Interviewer: What surface does this nanobody cover?

Designer: It lies across strands and loops of a DUF1508 domain-containing protein from Acidithiobacillus ferrivorans, and reaches an acidic helix. All structures and outcomes here are computed predictions, with none confirmed by experiment.

Interviewer: The target sequence is: MHFSIKAIKAANKAAGQHFFDRSTMSFFQSRVCRKVTGHYFVTSERCRFDQSAKRTYTLRQVMDNGWISTVGDYGAYSTSRAAHAEAARLWDQDCLEIRQDEEADAGRWEAYTAA

The starting nanobody, numbered sequentially rather than by an antibody scheme, is: QVQLVESGGGLVQAGDSLRLSCAASGRISSTYSMAWFRQAPGKEREFVAAILGKRETKYYADSVRGRFTISKDNAKNTVNLRMNSLKSEDTAIYYCAATEKRDTLRLARVDYYDYWGQGTQVTVSS

Co-folded model of the target and the binder:
């Protein structure tokens, strides 16, 4: 499955969540990083009321119904590189767990039918 | 059979904090994914937060952005939801749910979870 930010925005709009609402994005000074890893993407935000505040990064996931969840804590990363590294790690783990579940299901089916 | 029992609900003022707990009995292991959902009057049950199995990766609805924290206590076999900066819009019955499935794309779906608690009422007055 190949997602782009455009595809994620379209799916989210169709789902009715309006995660990318313009006034909300402006309020949090939100930016969306272009890189998408599986179903994971990264946003960054900055506190508009603290002139010394540094931009923080938040890991997101688009779900199969188009809704977007926050993965881990809001603003958990000080760099986009750290957020994207976690996205890659989680995607690798998700893919591994899906394969393990498929193997377990096949084994249960064979045991059922062998009896 | 798995049983889930929520606790910690109550009546609080806007701006207050509250901590919900969900105790699991039976064979819920650290590999189960656990979630909180909520249902306000006249609305459908809505995803709040999930914590993934053994990895303990946390997922949150955008509506609770930065205000709620989900955690697991594997020693006590509980999952907790700390709710800060509560708003009247957070008023709902909060449900704990569990599944042994691992498809992270479906964590927000009600039909994804195999086990449900009976719910605990949270009321936030202004």
């Amino acid at each position: 499955m190949h997602f782009s930010i455009k595809a994620i925005k379209a799916a989210n709009k169709a789902a009715g969540q309006h995660f990318f609402d313009r006034s909300t994005m402006s309020f949090f000074q939100s930016r969306v990083c272009r890189k998408v890893t599986g179903h994971y993407f990264v946003t960054s935000e900055r506190c508009r009321f603290d002139q010394s505040a540094k931009r923080t990064y938040t890991l997101r996931q688009v779900m199969d119904n188009g809704w977007i969840s926050t993965v881990g804590d809001y603003g958990a990363y000080s760099t986009s590189r750290a957020a994207h590294a976690e996205a890659a790690r989680l995607w690798d783990q998700d893919c591994l767990e899906i394969r393990q579940d498929e193997e377990a299901d096949a084994g249960r089916w064979e045991a059922y039918t062998a009896a | 059979q798995v049983q889930l029992v929520e606790s910690g609900g109550g009546l609080v003022q806007a701006g207050d904090s509250l901590r919900l707990s969900c105790a699991a009995s039976g064979r819920i292991s650290s590999t189960y994914s656990m979630a909180w959902f909520r249902q306000a009057p006249g609305k459908e049950r809505e995803f709040v937060a999930a914590i993934l199995g053994k990895r303990e990766t946390k997922y949150y609805a955008d509506s609770v952005r930065g205000r709620f924290t989900i955690s697991k206590d594997n020693a006590k076999n509980t999952v907790n939801l700390r709710m800060n900066s509560l708003k009247s819009e957070d008023t709902a019955i909060y449900y704990c749910a569990a599944t042994e499935k691992r498809d992270t794309l479906r964590l927000a779906r009600v039909d994804y979870y195999d086990y449900w608690g009976q719910g605990t009422q949270v009321t936030v007055s202004s």

That is our baseline. The first trial changes its arginine 102 to tryptophan and arginine 109 to methionine, both in CDR3. What happens?

Designer: The pair scores below the baseline. Arg102 originally rests against target Glu97, and Arg109 forms a salt bridge with target Asp64. Removing positive charge beside acidic residues may hurt, but the variant has no reliable placement, so its contacts are unknown.

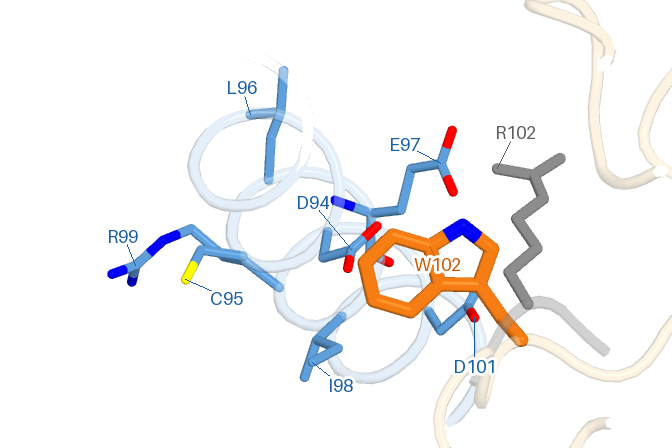
Arginine 102 to tryptophan, overlaid on the earlier pose near target Glu97 and Asp101, with the old side chain gray, the new orange and target residues blue. Dashes in these pictures mark polar contacts in a single prediction; the text goes by what most predictions agree on, which may be fewer bonds.

Interviewer: What about threonine 57 to tryptophan with tyrosine 59 to lysine, in CDR2?

Designer: That ranks worse. Thr57 touches target Leu90, while Tyr59 hydrogen-bonds to target Tyr40 and lies against Gln61 and Val71. The new arrangement is uncertain; added bulk or the lost ring could be responsible.

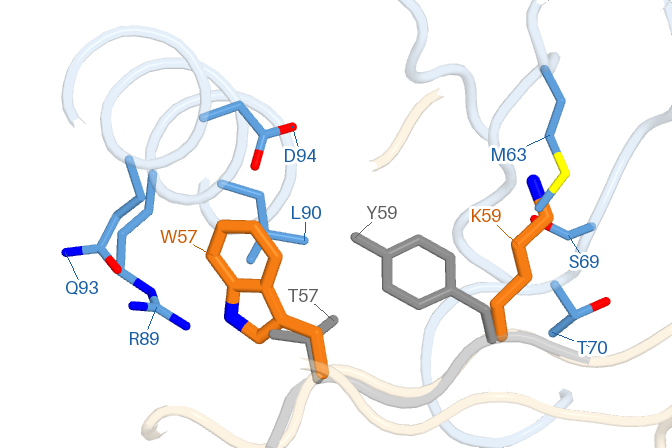
Threonine 57 to tryptophan and tyrosine 59 to lysine, overlaid on the earlier pose near target Thr70 and Leu90.

Interviewer: And arginine 55 to phenylalanine with leucine 105 to methionine?

Designer: The calculation disfavors them. In CDR2, Arg55 leans on target Gln93 and forms salt bridges with Asp94 and Glu97. In CDR3, Leu105 meets target His39 and bonds backbone to backbone with Asp64. The new contacts are unresolved, though phenylalanine cannot supply salt bridges.

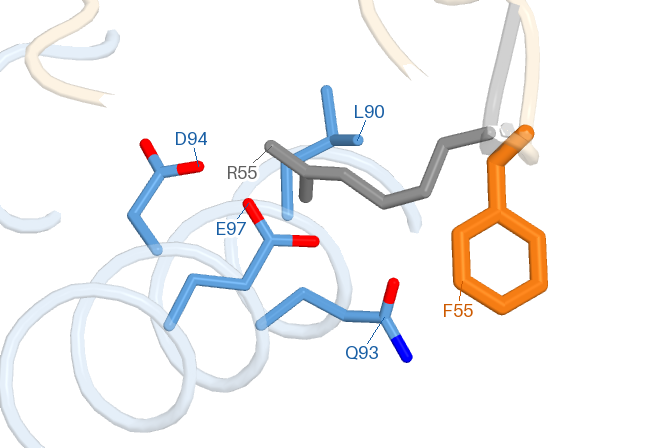
Arginine 55 to phenylalanine, overlaid on the earlier pose near target Asp94 and Glu97.

Interviewer: Tyrosine 59 to tryptophan with threonine 104 to aspartate?

Designer: They come out behind in the prediction. Thr104, in CDR3, hydrogen-bonds to target Gln61 and Asp94. Aspartate might repel Asp94, and tryptophan lacks tyrosine's hydroxyl, but no dependable pose distinguishes these explanations.

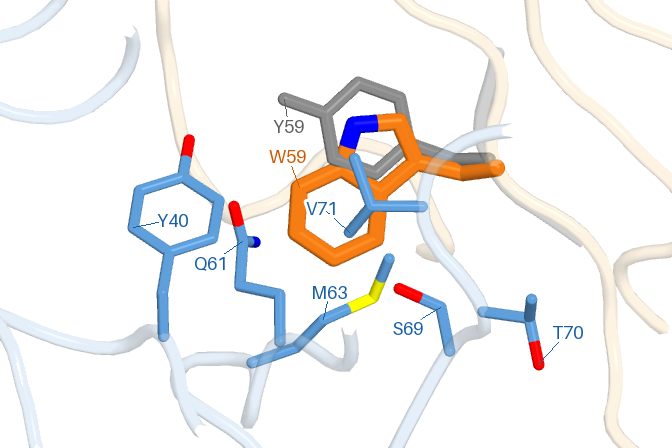
Tyrosine 59 to tryptophan, overlaid on the earlier pose near target Tyr40, Gln61 and Val71.

Interviewer: How does arginine 109 to lysine fare alone?

Designer: It scores below the baseline, with no settled placement. Lysine keeps the charge that pairs with target Asp64, so positive charge alone seems insufficient here.

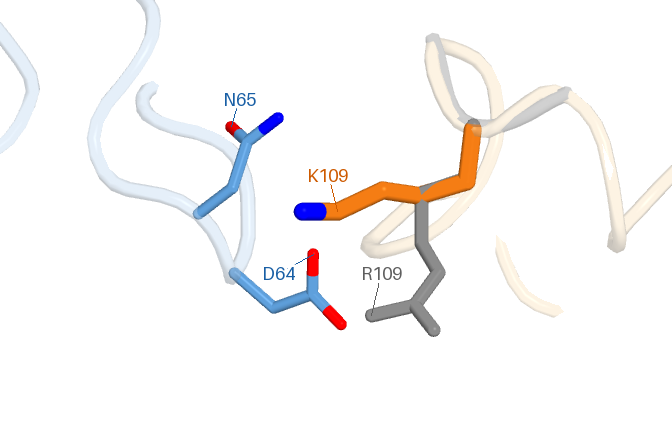
Arginine 109 to lysine, overlaid on the earlier pose near target Asp64 and Asn65.

Interviewer: Threonine 104 to histidine?

Designer: This mutation ranks worse. A ring may fit poorly where threonine bonds to target Gln61 and Asp94, although histidine's own contacts are uncertain.

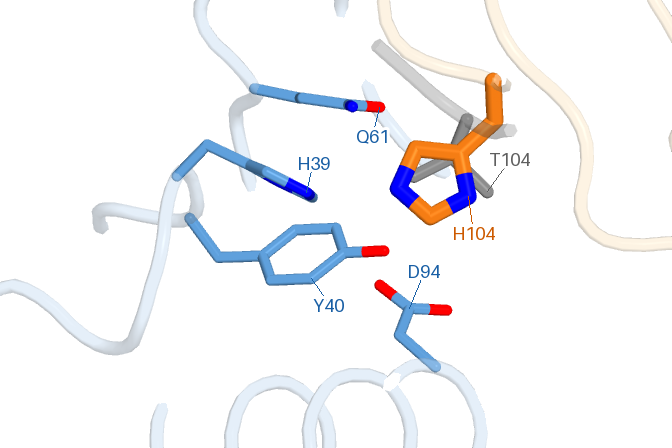
Threonine 104 to histidine, near target His39, Gln61 and Asp94.

Interviewer: Arginine 102 to phenylalanine with arginine 106 to leucine?

Designer: The combination is disfavored by the calculation. These CDR3 arginines meet target Glu97 and Asp64 respectively, the latter through a salt bridge. Hydrophobic replacements plausibly suit those acids less well, but the variant cannot be placed reliably.

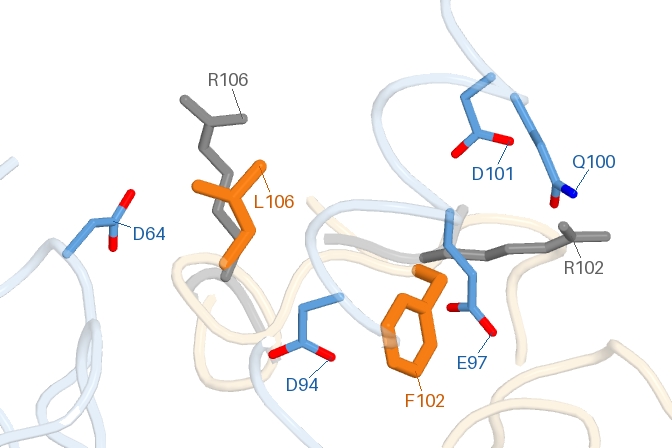
Arginine 102 to phenylalanine and arginine 106 to leucine, overlaid on the earlier pose near target Asp64 and Glu97.

Interviewer: What does threonine 57 to tyrosine do?

Designer: It comes out behind in the prediction, with its position unclear. Both aromatic replacements appear in lower-ranked designs, suggesting limited room beside target Leu90.

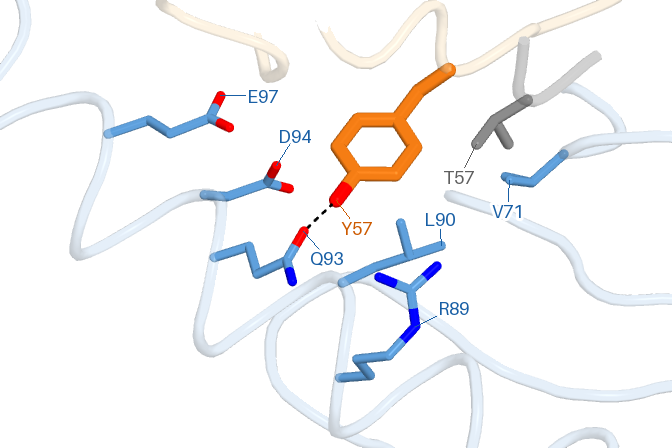
Threonine 57 to tyrosine, near target Leu90 and Gln93.

Interviewer: Arginine 55 to glycine?

Designer: That scores below the baseline. No trustworthy pose emerges, but glycine has no side chain to reach target Asp94 and Glu97, which may explain the result.

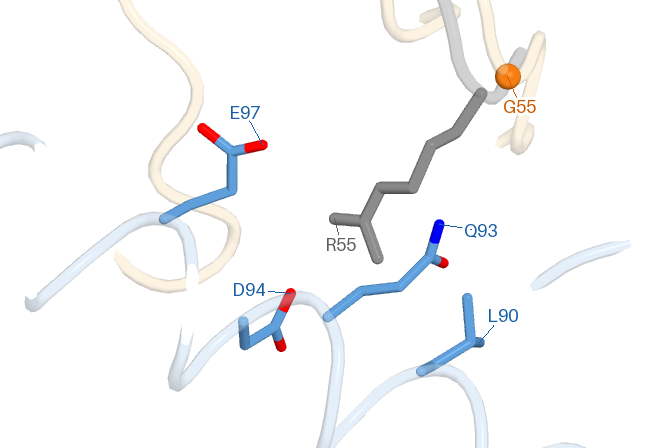
Arginine 55 to glycine, near target Gln93, Asp94 and Glu97.

Interviewer: Lysine 58 to glutamine with tyrosine 59 to methionine?

Designer: Together they rank worse. In CDR2, Lys58 makes a backbone hydrogen bond with target Gly72, which glutamine could in principle keep. Methionine cannot reproduce tyrosine's bond to target Tyr40. Still, the new geometry is uncertain and neither mutation is isolated.

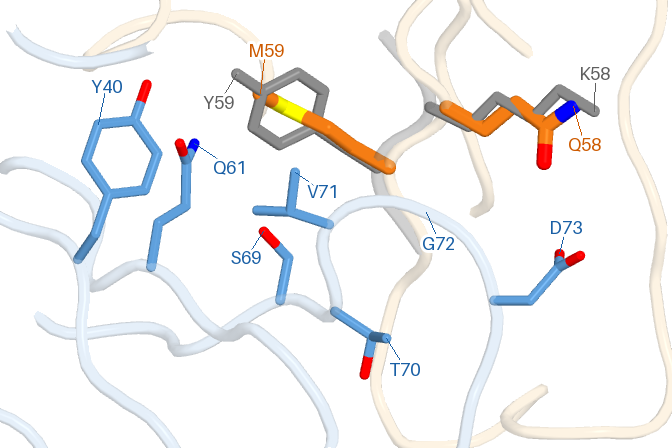
Lysine 58 to glutamine and tyrosine 59 to methionine, near target Tyr40, Val71 and Gly72.

Interviewer: Alanine 108 to glycine, in CDR3?

Designer: It ranks far better and becomes the baseline. Alanine rests on target Met63, whereas glycine only grazes Met63 and Asn65. Elsewhere, binder Asp103 gains a backbone hydrogen bond to target Asp101. The local contacts don't explain so large a gain; perhaps glycine lets the loop settle differently.

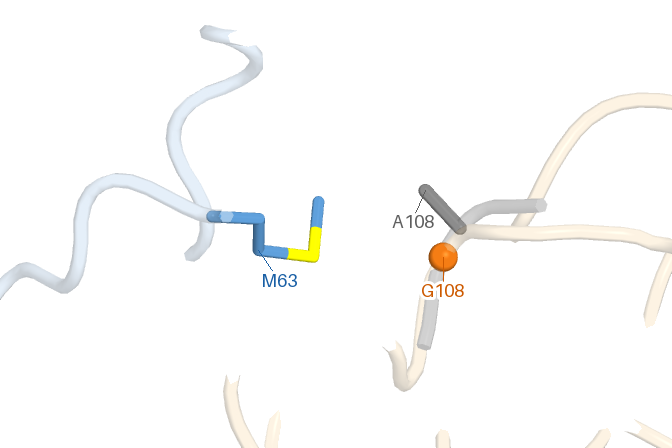
Alanine 108 to glycine, beside target Met63.

Interviewer: On that baseline, what about arginine 102 to phenylalanine alone?

Designer: It scores far below. Arg102 now touches target Glu97, hydrogen-bonds to Gln100, and holds Asp101 through a salt bridge and a backbone hydrogen bond. Phenylalanine's contacts are unresolved, but losing that polar side chain is the likely cost.

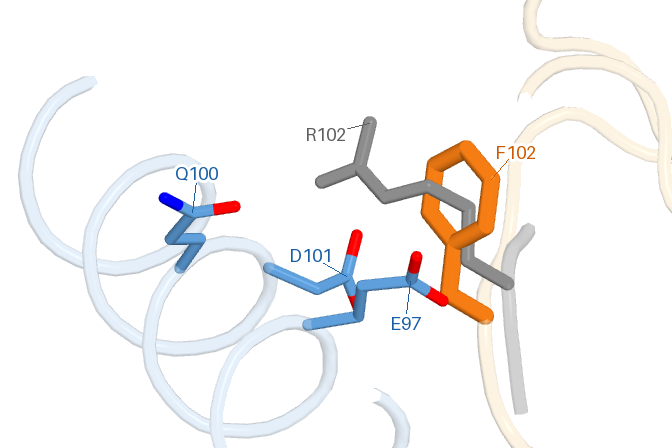
Arginine 102 to phenylalanine, near target Glu97, Gln100 and Asp101.

Interviewer: And arginine 55 to proline?

Designer: The calculation strongly disfavors it, leaving the placement uncertain. Arg55 here hydrogen-bonds to target Gln93 alongside its salt bridges to Asp94 and Glu97. Proline might distort the loop, but lost charge is common to every replacement tried here.

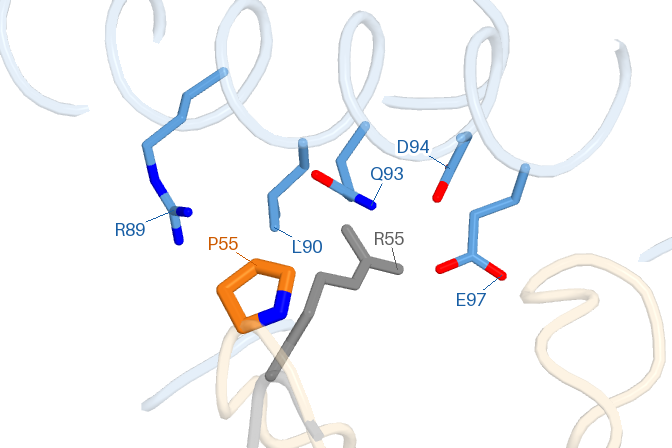
Arginine 55 to proline, near target Gln93, Asp94 and Glu97.

Interviewer: Glycine 108 to threonine with arginine 109 to asparagine?

Designer: They come out ahead in the prediction, and both enter the baseline. Thr108 sits against target Met63, which glycine only brushes. Asn109 trades the salt bridge with target Asp64 for a hydrogen bond to Asn65, and binder Tyr59 gains one to target Gln61. Neither mutation earns separate credit, but this combination evidently needs neither the glycine nor that salt bridge.

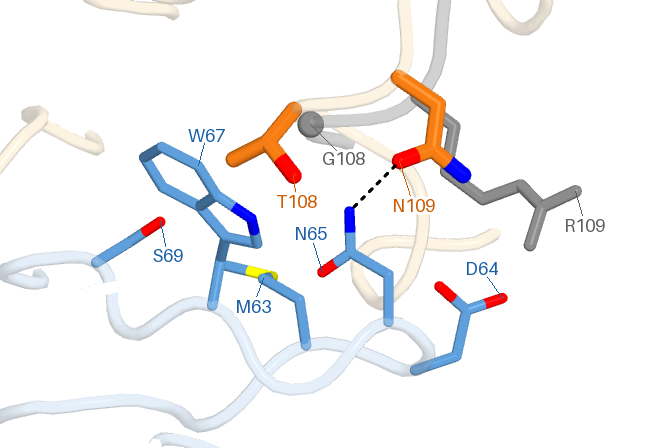
Glycine 108 to threonine and arginine 109 to asparagine, near target Met63, Asp64 and Asn65.

Interviewer: Aspartate 103 to asparagine with threonine 104 to serine, both in CDR3?

Designer: This pair scores above the baseline and is kept. Asp103 by now has no stable target contact, whereas Asn103 lies against target Ile98 and Asp101. Thr104 bonds only to target Gln61 in this baseline; Ser104 reaches Asp94 too. Binder Leu105 gains contact with target Ile98, although Tyr59 loses its bond to target Gln61 and Arg102 its salt bridge to target Asp101. Less negative charge or less bulk may help the loop approach the acidic helix.

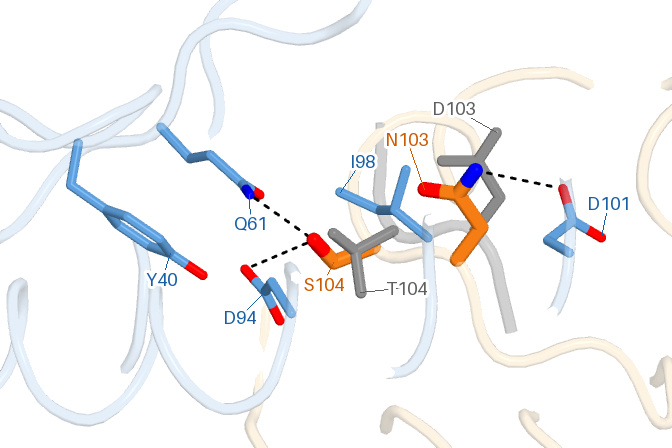
Aspartate 103 to asparagine and threonine 104 to serine, near target Gln61, Asp94, Ile98 and Asp101.

Interviewer: Which design ranks best overall?

Designer: The one carrying Asn103, Ser104, Thr108 and Asn109, which ranks far better than the start and has a confidently predicted interface. Its sequence is: QVQLVESGGGLVQAGDSLRLSCAASGRISSTYSMAWFRQAPGKEREFVAAILGKRETKYYADSVRGRFTISKDNAKNTVNLRMNSLKSEDTAIYYCAATEKRNSLRLTNVDYYDYWGQGTQVTVSS

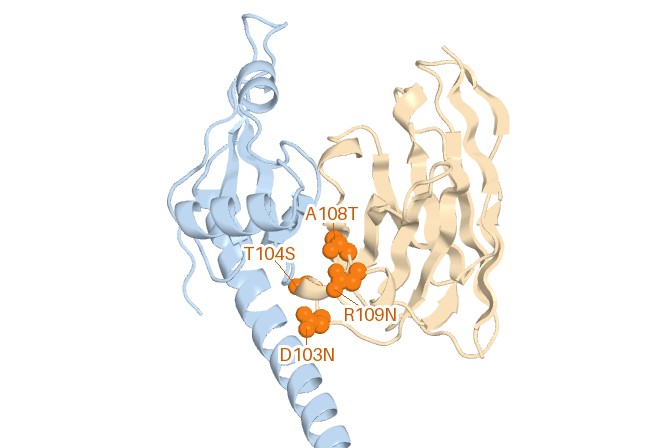
The whole final complex, with the target pale blue, the binder pale orange and side chains that differ from the start as orange spheres.

Interviewer: So what does this target want from a binder?

Designer: The predictions favor arginines at binder positions 55 and 102, facing the acidic helix, with compact Thr57 beside target Leu90 and Tyr59 bonding to target Tyr40. In CDR3 they favor, as pairs, a neutral amide at 103 with a small hydroxyl at 104, and threonine at 108, against target Met63 and Trp67, with asparagine at 109.

Other contacts persist without being tested individually. Binder Leu105 and Arg106 hold target Asp64, the backbones of binder Lys58 and Tyr60 pair with target Gly72 and Thr70, and framework Asp62 forms a salt bridge with target Arg60.

The predictions argue against large rings at 57 or 104, lysine at 109, and stripping positive charge from 55 or 102. Replacing Tyr59 also looks unfavorable, though that evidence comes only from paired mutations.